The surface this binder covers on V-type ATP synthase subunit E from Murdochiella is mostly helical: a hydrophobic stretch rich in leucine, valine and methionine, bordered by charged side chains. The design is a three-helix minibinder of 64 residues.

Target sequence: MAQVEQLIEQIRADAKRQENEIVDATKKQVQQEKEKALQQAHREAEDILAHAEREKPIIVDRIQAEDEREERNTRLCAKQELMEKVFALAEEKLLHLDAARRQDALNAYLAKHPLPEDAVLELPKESDLRTPVGMKVEKSDAFTCGFRVRRAGMRENYDYLEILQYMRHDLEQEVIRAMAEGEE

Starting binder: MLLRSFRLALDDSDDSSPVTQRFRDIVFPVAEEVYDYLLSKLGGEDSPDRAERFRRRLRRIFSR

This is the structural model for those sequences.
Amino acid sequence: MAQVEQLIEQIRADAKRQENEIVDATKKQVQQEKEKALQQAHREAEDILAHAEREKPIIVDRIQAEDEREERNTRLCAKQELMEKVFALAEEKLLHLDAARRQDALNAYLAKHPLPEDAVLELPKESDLRTPVGMKVEKSDAFTCGFRVRRAGMRENYDYLEILQYMRHDLEQEVIRAMAEGEE
Amino acid sequence: MLLRSFRLALDDSDDSSPVTQRFRDIVFPVAEEVYDYLLSKLGGEDSPDRAERFRRRLRRIFSR
């Protein structure tokens, strides 16, 4: 009877050993699956970071280029607005020249340009300009400021607004040049 | 910097702001110099000295 109990106990010990081996193998398998999952997660995180690092300089360069273009456009728009305001104010002053300045302009022209006998000085209908004795003068309703000279198939126009428009581009370039030099 | 400040003043609806007033302090003197130069040309003054004074006065305005 002692041999039977000893055999039964050996069978129980063998079953317990097999149970422990299965539990240990399962624990090892679970641990390996956890390690693989962690390695996978770390690789995915590294890939996200590497992608972001590659994109960062591209995005920075694009933002910088956009800022540079916007700044250039802002400067161009500001120059245009400055010129429009400057020349609008200058035009307003020319339209409201006082009588003494209008007379000085005509006198300076006539002193510099002696007119031939066939020349005609055209004045606006409401002009208060004084003219030399013996000069041919015609009043015109075709313009409102300045004077015109007509002679031998030729007409010179001293309409102040037309002269401003004629010189505007050259005057704008001088203002732009001075603005650039003043910022140095 | 000056042109950027002028652009910002144009976008600002407050005409009494210090930035807007500073640009008026430029625009009015520049317009006066353009007017004076044009008027001197109409009066027959066309000398290199007058053109140089015009350029010098403009530079002073923008240097302030």

Every structure and binding effect here is computed, not measured. Each candidate is built on the current lead, the best design so far, and compared with it. In what follows, residues numbered up to 64 are the binder's, and all higher numbers are the target's.

Q: Gly43, in binder helix 2, only grazes the target's Ala108. Is Gly43Leu a gain or a loss for binding?

A: A large predicted gain, and it becomes the current lead. Leu43 rests against Asp104 and Ala105, while Leu3 loses its steady contacts. The new leucine probably covers surface that glycine left bare, and may also stabilize the helix.

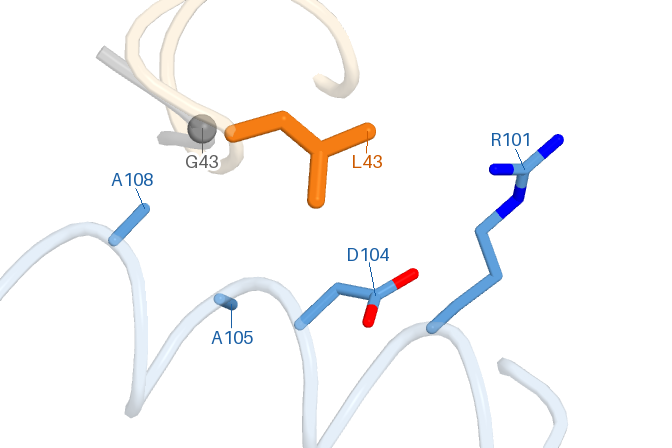
Gly43Leu beside Arg101, Asp104, Ala105 and Ala108, with the old residue gray, the new one orange and target residues blue. These views use one predicted model apiece and draw its polar contacts as dashes; the text goes by what most predictions agree on, which may be fewer bonds.

Q: Met1 has no stable contact, and Tyr37 lies against Leu171. Would Met1His+Tyr37Phe leave this design worse at binding the target, or better?

A: Neither, by prediction. His1 stays free, and Phe37 meets both Met167 and Leu171, suggesting that the hydroxyl is dispensable on this greasy patch.

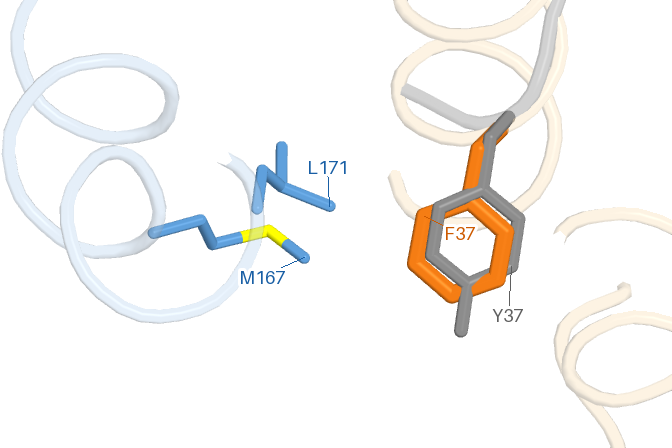
Tyr37Phe with target Met167 and Leu171.

Q: Lys41 leans on Met167, and Leu42 on Tyr160. Does Lys41Gly+Leu42Tyr strengthen or weaken the complex?

A: In the model, it does neither. Gly41 gives up Met167, while Tyr42 adds Leu94, Ile163 and a hydrogen bond to the Tyr160 backbone. A loss and a gain may be cancelling.

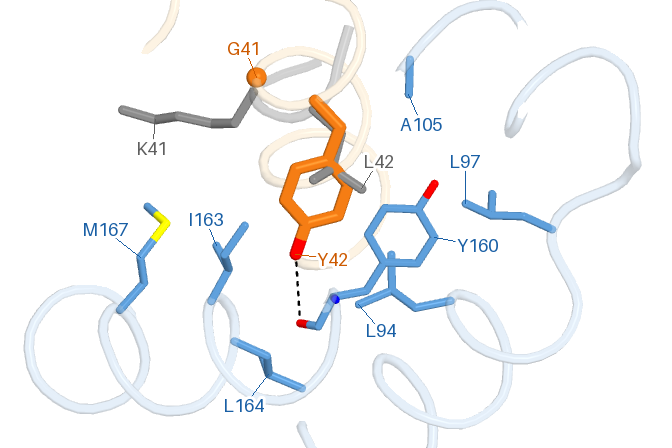
Lys41Gly+Leu42Tyr among target residues including Leu94, Tyr160, Ile163 and Met167.

Q: Leu10, in helix 1, has no lasting contact in the current lead. Does Leu10Phe make a better binder?

A: No, the two are predicted to be on par. The ring reaches Glu81 and Lys85, but those flexible, charged side chains may offer it little burial.

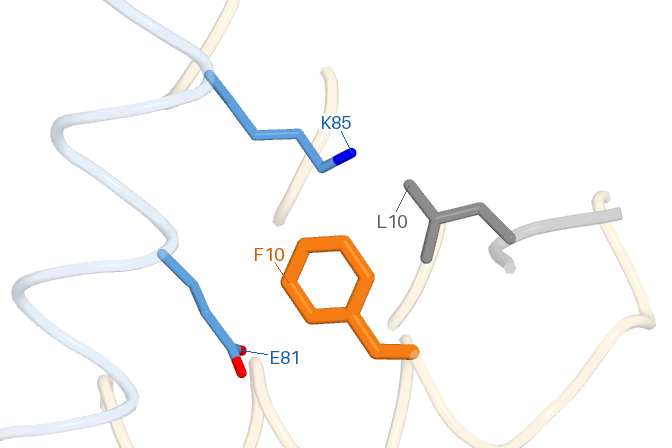
Leu10Phe near target Glu81 and Lys85, with the old binder overlaid on the new pose.

Q: Lys41 still sits against Met167. Is Lys41Tyr a gain or a loss?

A: A computed gain, and it is carried forward. Tyr41 touches Ile163 as well as Met167, and elsewhere Asp46 forms a salt bridge with Lys112. An aromatic ring plausibly suits its two nonpolar neighbours better than a charged lysine does.

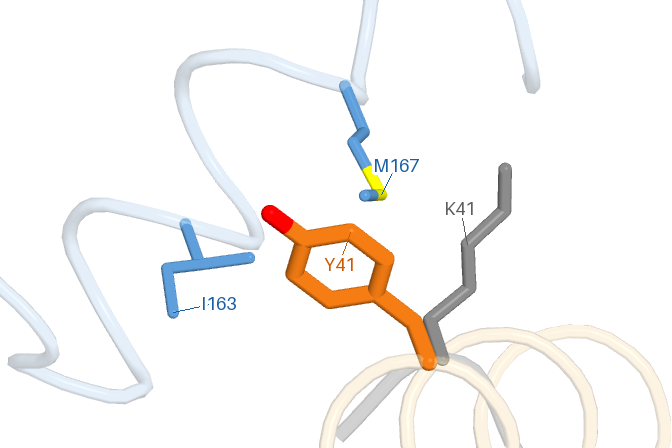
Lys41Tyr with target Ile163 and Met167.

Q: Leu10 also lacks a steady partner in this new lead. Would Leu10Phe help or hurt binding here?

A: Neither, according to the prediction. This time the phenylalanine finds no stable contact at all.

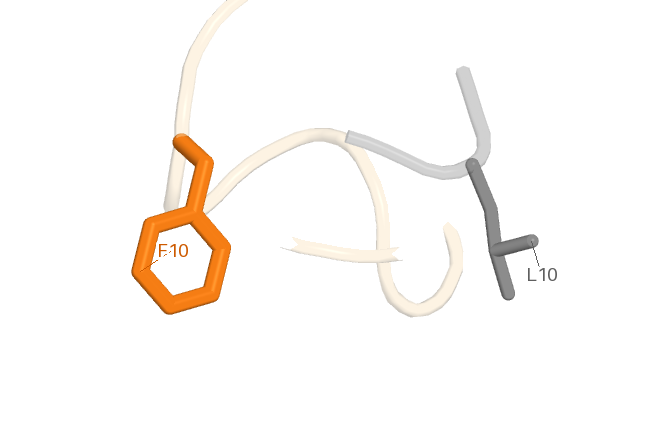
Leu10Phe, with the old binder overlaid on the new pose and no target residue close enough to draw.

Q: Leu3 brushes Arg75 and Lys79, and Arg7 just reaches Thr74. Does Leu3Glu+Arg7Leu strengthen or weaken the complex?

A: It is expected to do neither. Glu3 forms a salt bridge with Lys93, and Leu7 holds nothing. Lys93 lies well along the target helix from the old partners, hinting that binder helix 1 is loosely placed.

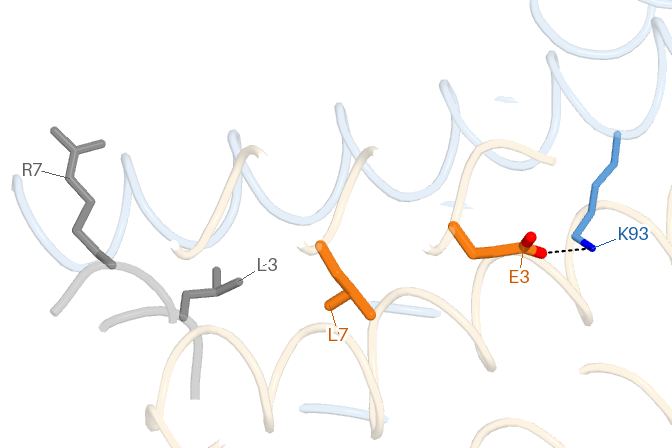
Leu3Glu+Arg7Leu and target Lys93, with the old binder overlaid on the new pose.

Q: Leu2 makes no consistent contact with the target. Is the Leu2Thr candidate a better binder than the current lead?

A: No, they are modelled as level. Thr2 is equally unengaged, which probably explains the tie.

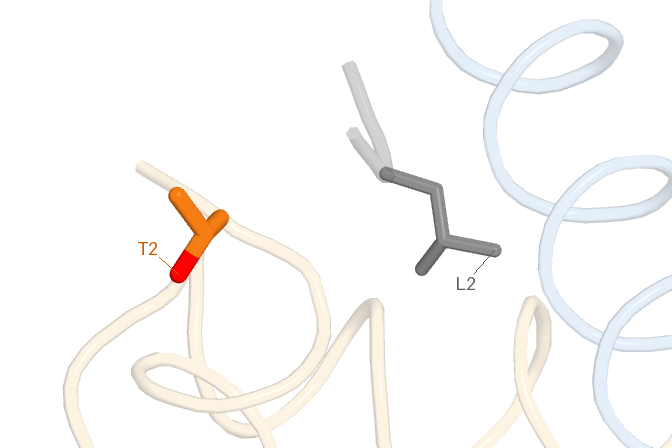
Leu2Thr, with the old binder superimposed on the new pose and no target residue in drawing range.

Q: Neither Leu2 nor Ala51, in helix 3, has a steady target partner. Is Leu2Thr+Ala51Arg a gain or a loss?

A: A predicted wash. Thr2 remains free, while Arg51 makes a salt bridge with Glu174. That glutamate already pairs with Arg55 in the starting design, so a second arginine may add little.

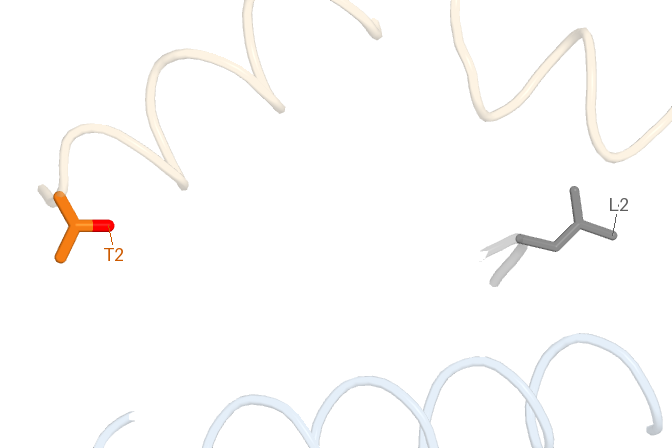
Leu2Thr, with the old binder laid over the new pose and no target residue near enough to show.

Q: Leu3 only skims Arg75 and Lys79. With Leu3Glu alone, would the binder hold the target less tightly or more?

A: Neither, as computed. Glu3 touches Leu89 and pairs with Lys93, but it also comes close to Glu92, whose like charge may offset the attraction.

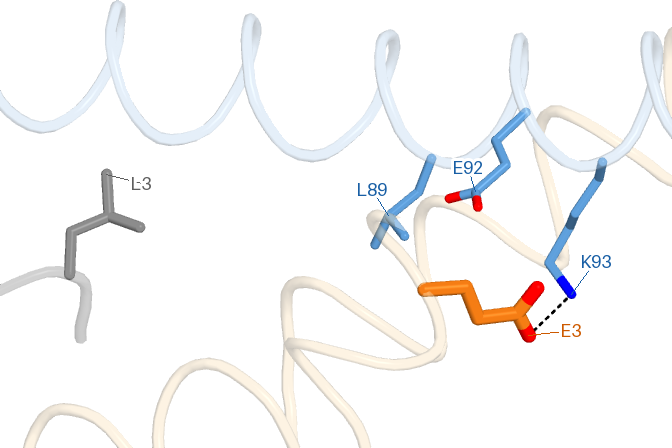
Leu3Glu near target Leu89, Glu92 and Lys93, with the old binder overlaid on the new pose.

Q: Tyr35, in helix 2, nestles against Lys93, Leu94 and Leu97. Does Tyr35Phe strengthen or weaken the complex?

A: Neither, in the prediction. Phe35 keeps the same partners, so the ring seems to matter more than its hydroxyl.

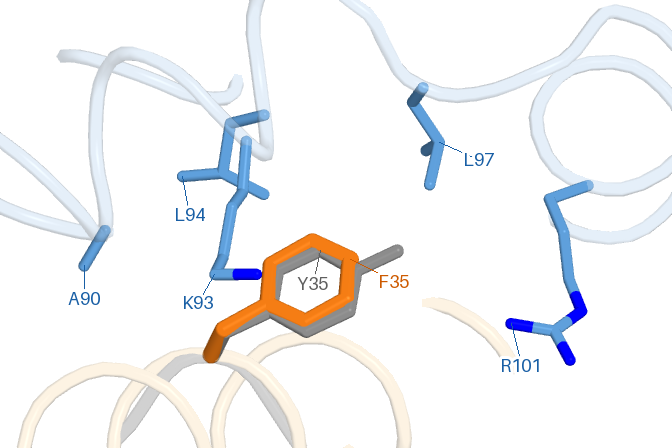
Tyr35Phe with target Ala90, Lys93, Leu94, Leu97 and Arg101.

Q: Ala31, a turn earlier, contacts Val86 and Leu89. Does Ala31Ser give a better binder than the current lead?

A: No, predicted binding is about equal. Serine keeps these contacts and is apparently small enough to fit, despite its polarity.

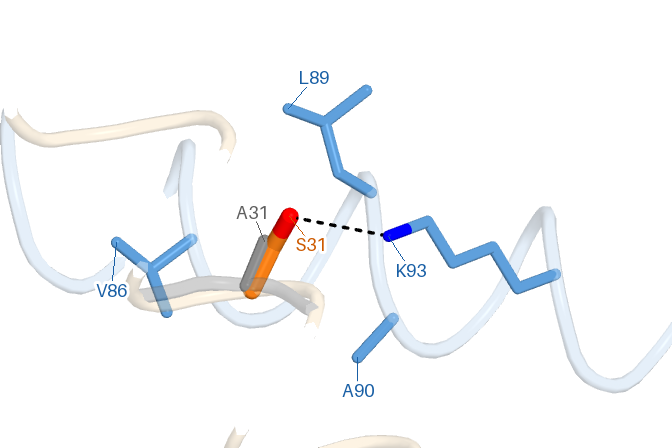
Ala31Ser with target Val86, Leu89, Ala90 and Lys93.

Q: Leu3 retains its glancing contact with Arg75 and Lys79. Is Leu3Asn a gain or a loss?

A: The model calls it even. Asn3 has no steady partner, which suggests that the leucine contributes little to begin with.

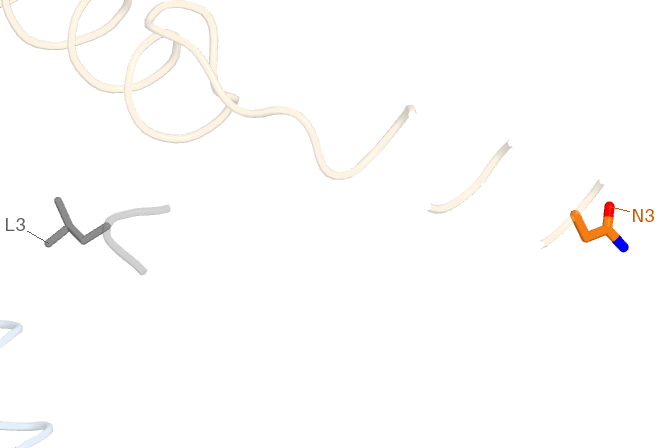
Leu3Asn, with the old binder overlaid on the new pose and no target residue close enough to draw.

Q: Phe23, early in helix 2, lies against Lys85. Would Phe23Ser loosen or tighten the binder's grip on the target?

A: Neither is predicted. Ser23 lets go of Lys85, and the contacts of Leu43 with Ala105 and Asp46 with Lys112 also vanish. The contacts alone do not explain why these losses are tolerated.

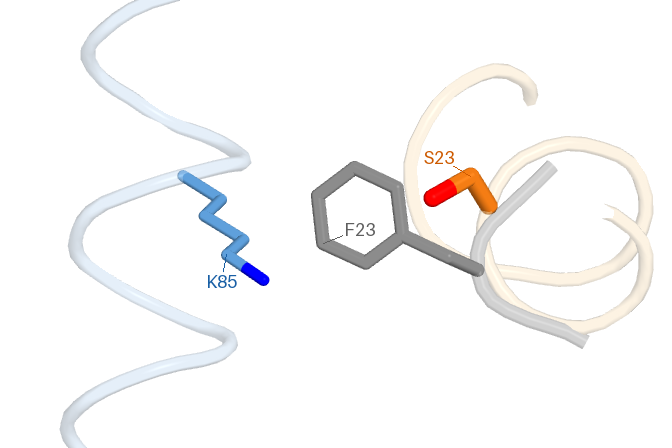
Phe23Ser with target Lys85.

Q: Leu10 has no stable contact, while Leu38, in helix 2, presses on Leu164 and Met167. Does Leu10Phe+Leu38Ile strengthen or weaken the complex?

A: It strengthens the modelled complex, and both substitutions join the current lead. Phe10 meets Glu81 and Lys85, while Ile38 keeps the old partners and adds Leu94 and Ile163. Since Leu10Phe alone changes little, a better fit of isoleucine's branched shape is the likelier cause. Leu38Ile is untested alone, however, so the two may act together.

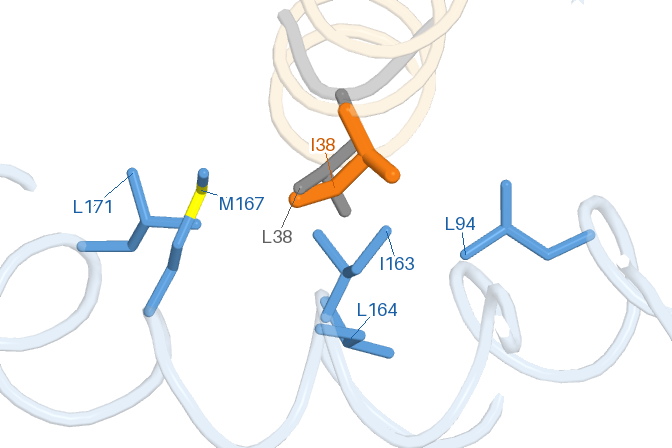
Leu38Ile with target Leu94, Ile163, Leu164, Met167 and Leu171.

Q: Leu42 rests on Tyr160. Is the Leu42Trp candidate a better binder than the current lead?

A: No, it is predicted to be poorer, so leucine stays. Trp42 adds Leu97, Arg102, Ala105, Ile163 and a hydrogen bond to the Tyr158 backbone, none of which explains a loss. Tyrosine is tolerated here beside Gly41, so perhaps the larger tryptophan, beside Tyr41, crowds the site.

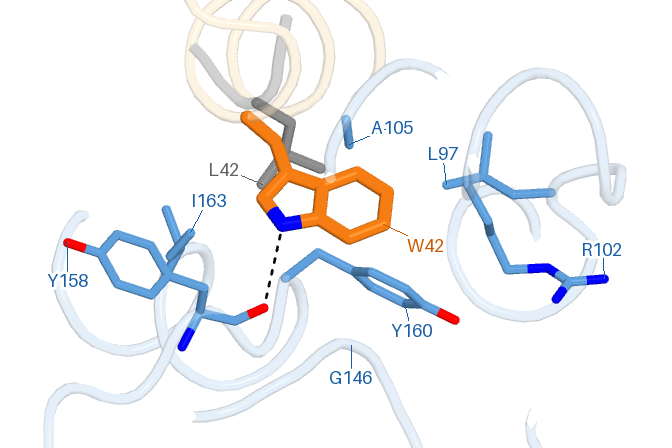
Leu42Trp among target residues including Leu97, Arg102, Ala105, Tyr158, Tyr160 and Ile163.

Q: Ala51 still has no lasting target contact. Is Ala51Arg on its own a gain or a loss?

A: A computed draw, leaving the current lead in place. Arg51 again pairs with Glu174, but the attraction may only repay the cost of ordering and partly dehydrating a long, charged side chain.

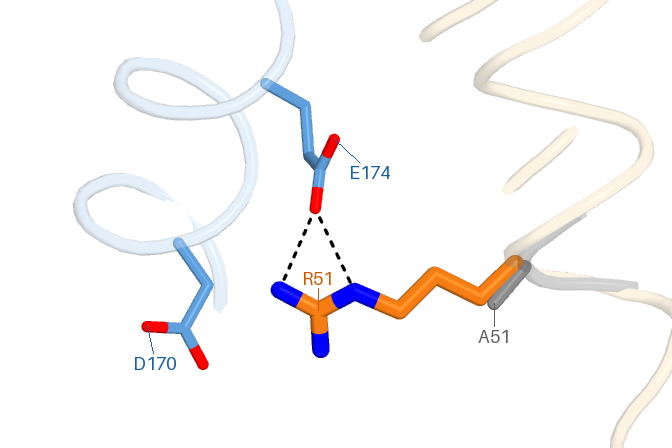
Ala51Arg with target Asp170 and Glu174.

The best design overall is Leu10Phe+Leu38Ile+Lys41Tyr+Gly43Leu. It is predicted to bind far better than the starting binder, with a confidently modelled interface.

Final binder: MLLRSFRLAFDDSDDSSPVTQRFRDIVFPVAEEVYDYILSYLLGEDSPDRAERFRRRLRRIFSR

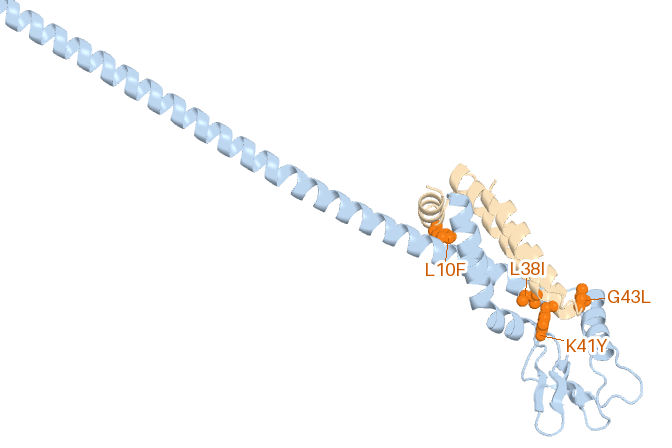
The final complex, with the target pale blue, the binder pale orange and side chains that differ from the start as orange spheres.

The predictions favor a binder that lays a hydrophobic face of helix 2 along this target. Val27, Phe28, Val30, Ala31 and Val34 cover the region around the target's Val86 and Leu89, and either tyrosine or phenylalanine serves at 35 and 37. Helix 3 supplies Phe54, Leu58 and Phe62 against the stretch from Leu171 to Met179, while Glu32 and Arg55 pair with Lys93 and Glu174.

The clearest preferences lie toward the end of helix 2: leucine over glycine at 43, tyrosine over lysine at 41 and, at least alongside Phe10, isoleucine at 38. At 42, the predictions favor keeping leucine and avoiding tryptophan. They offer little reward for extra salt bridges from positions 3 or 51, or for reworking the start of helix 1. On this surface, well-fitted hydrophobic packing appears to count for more than simply adding contacts.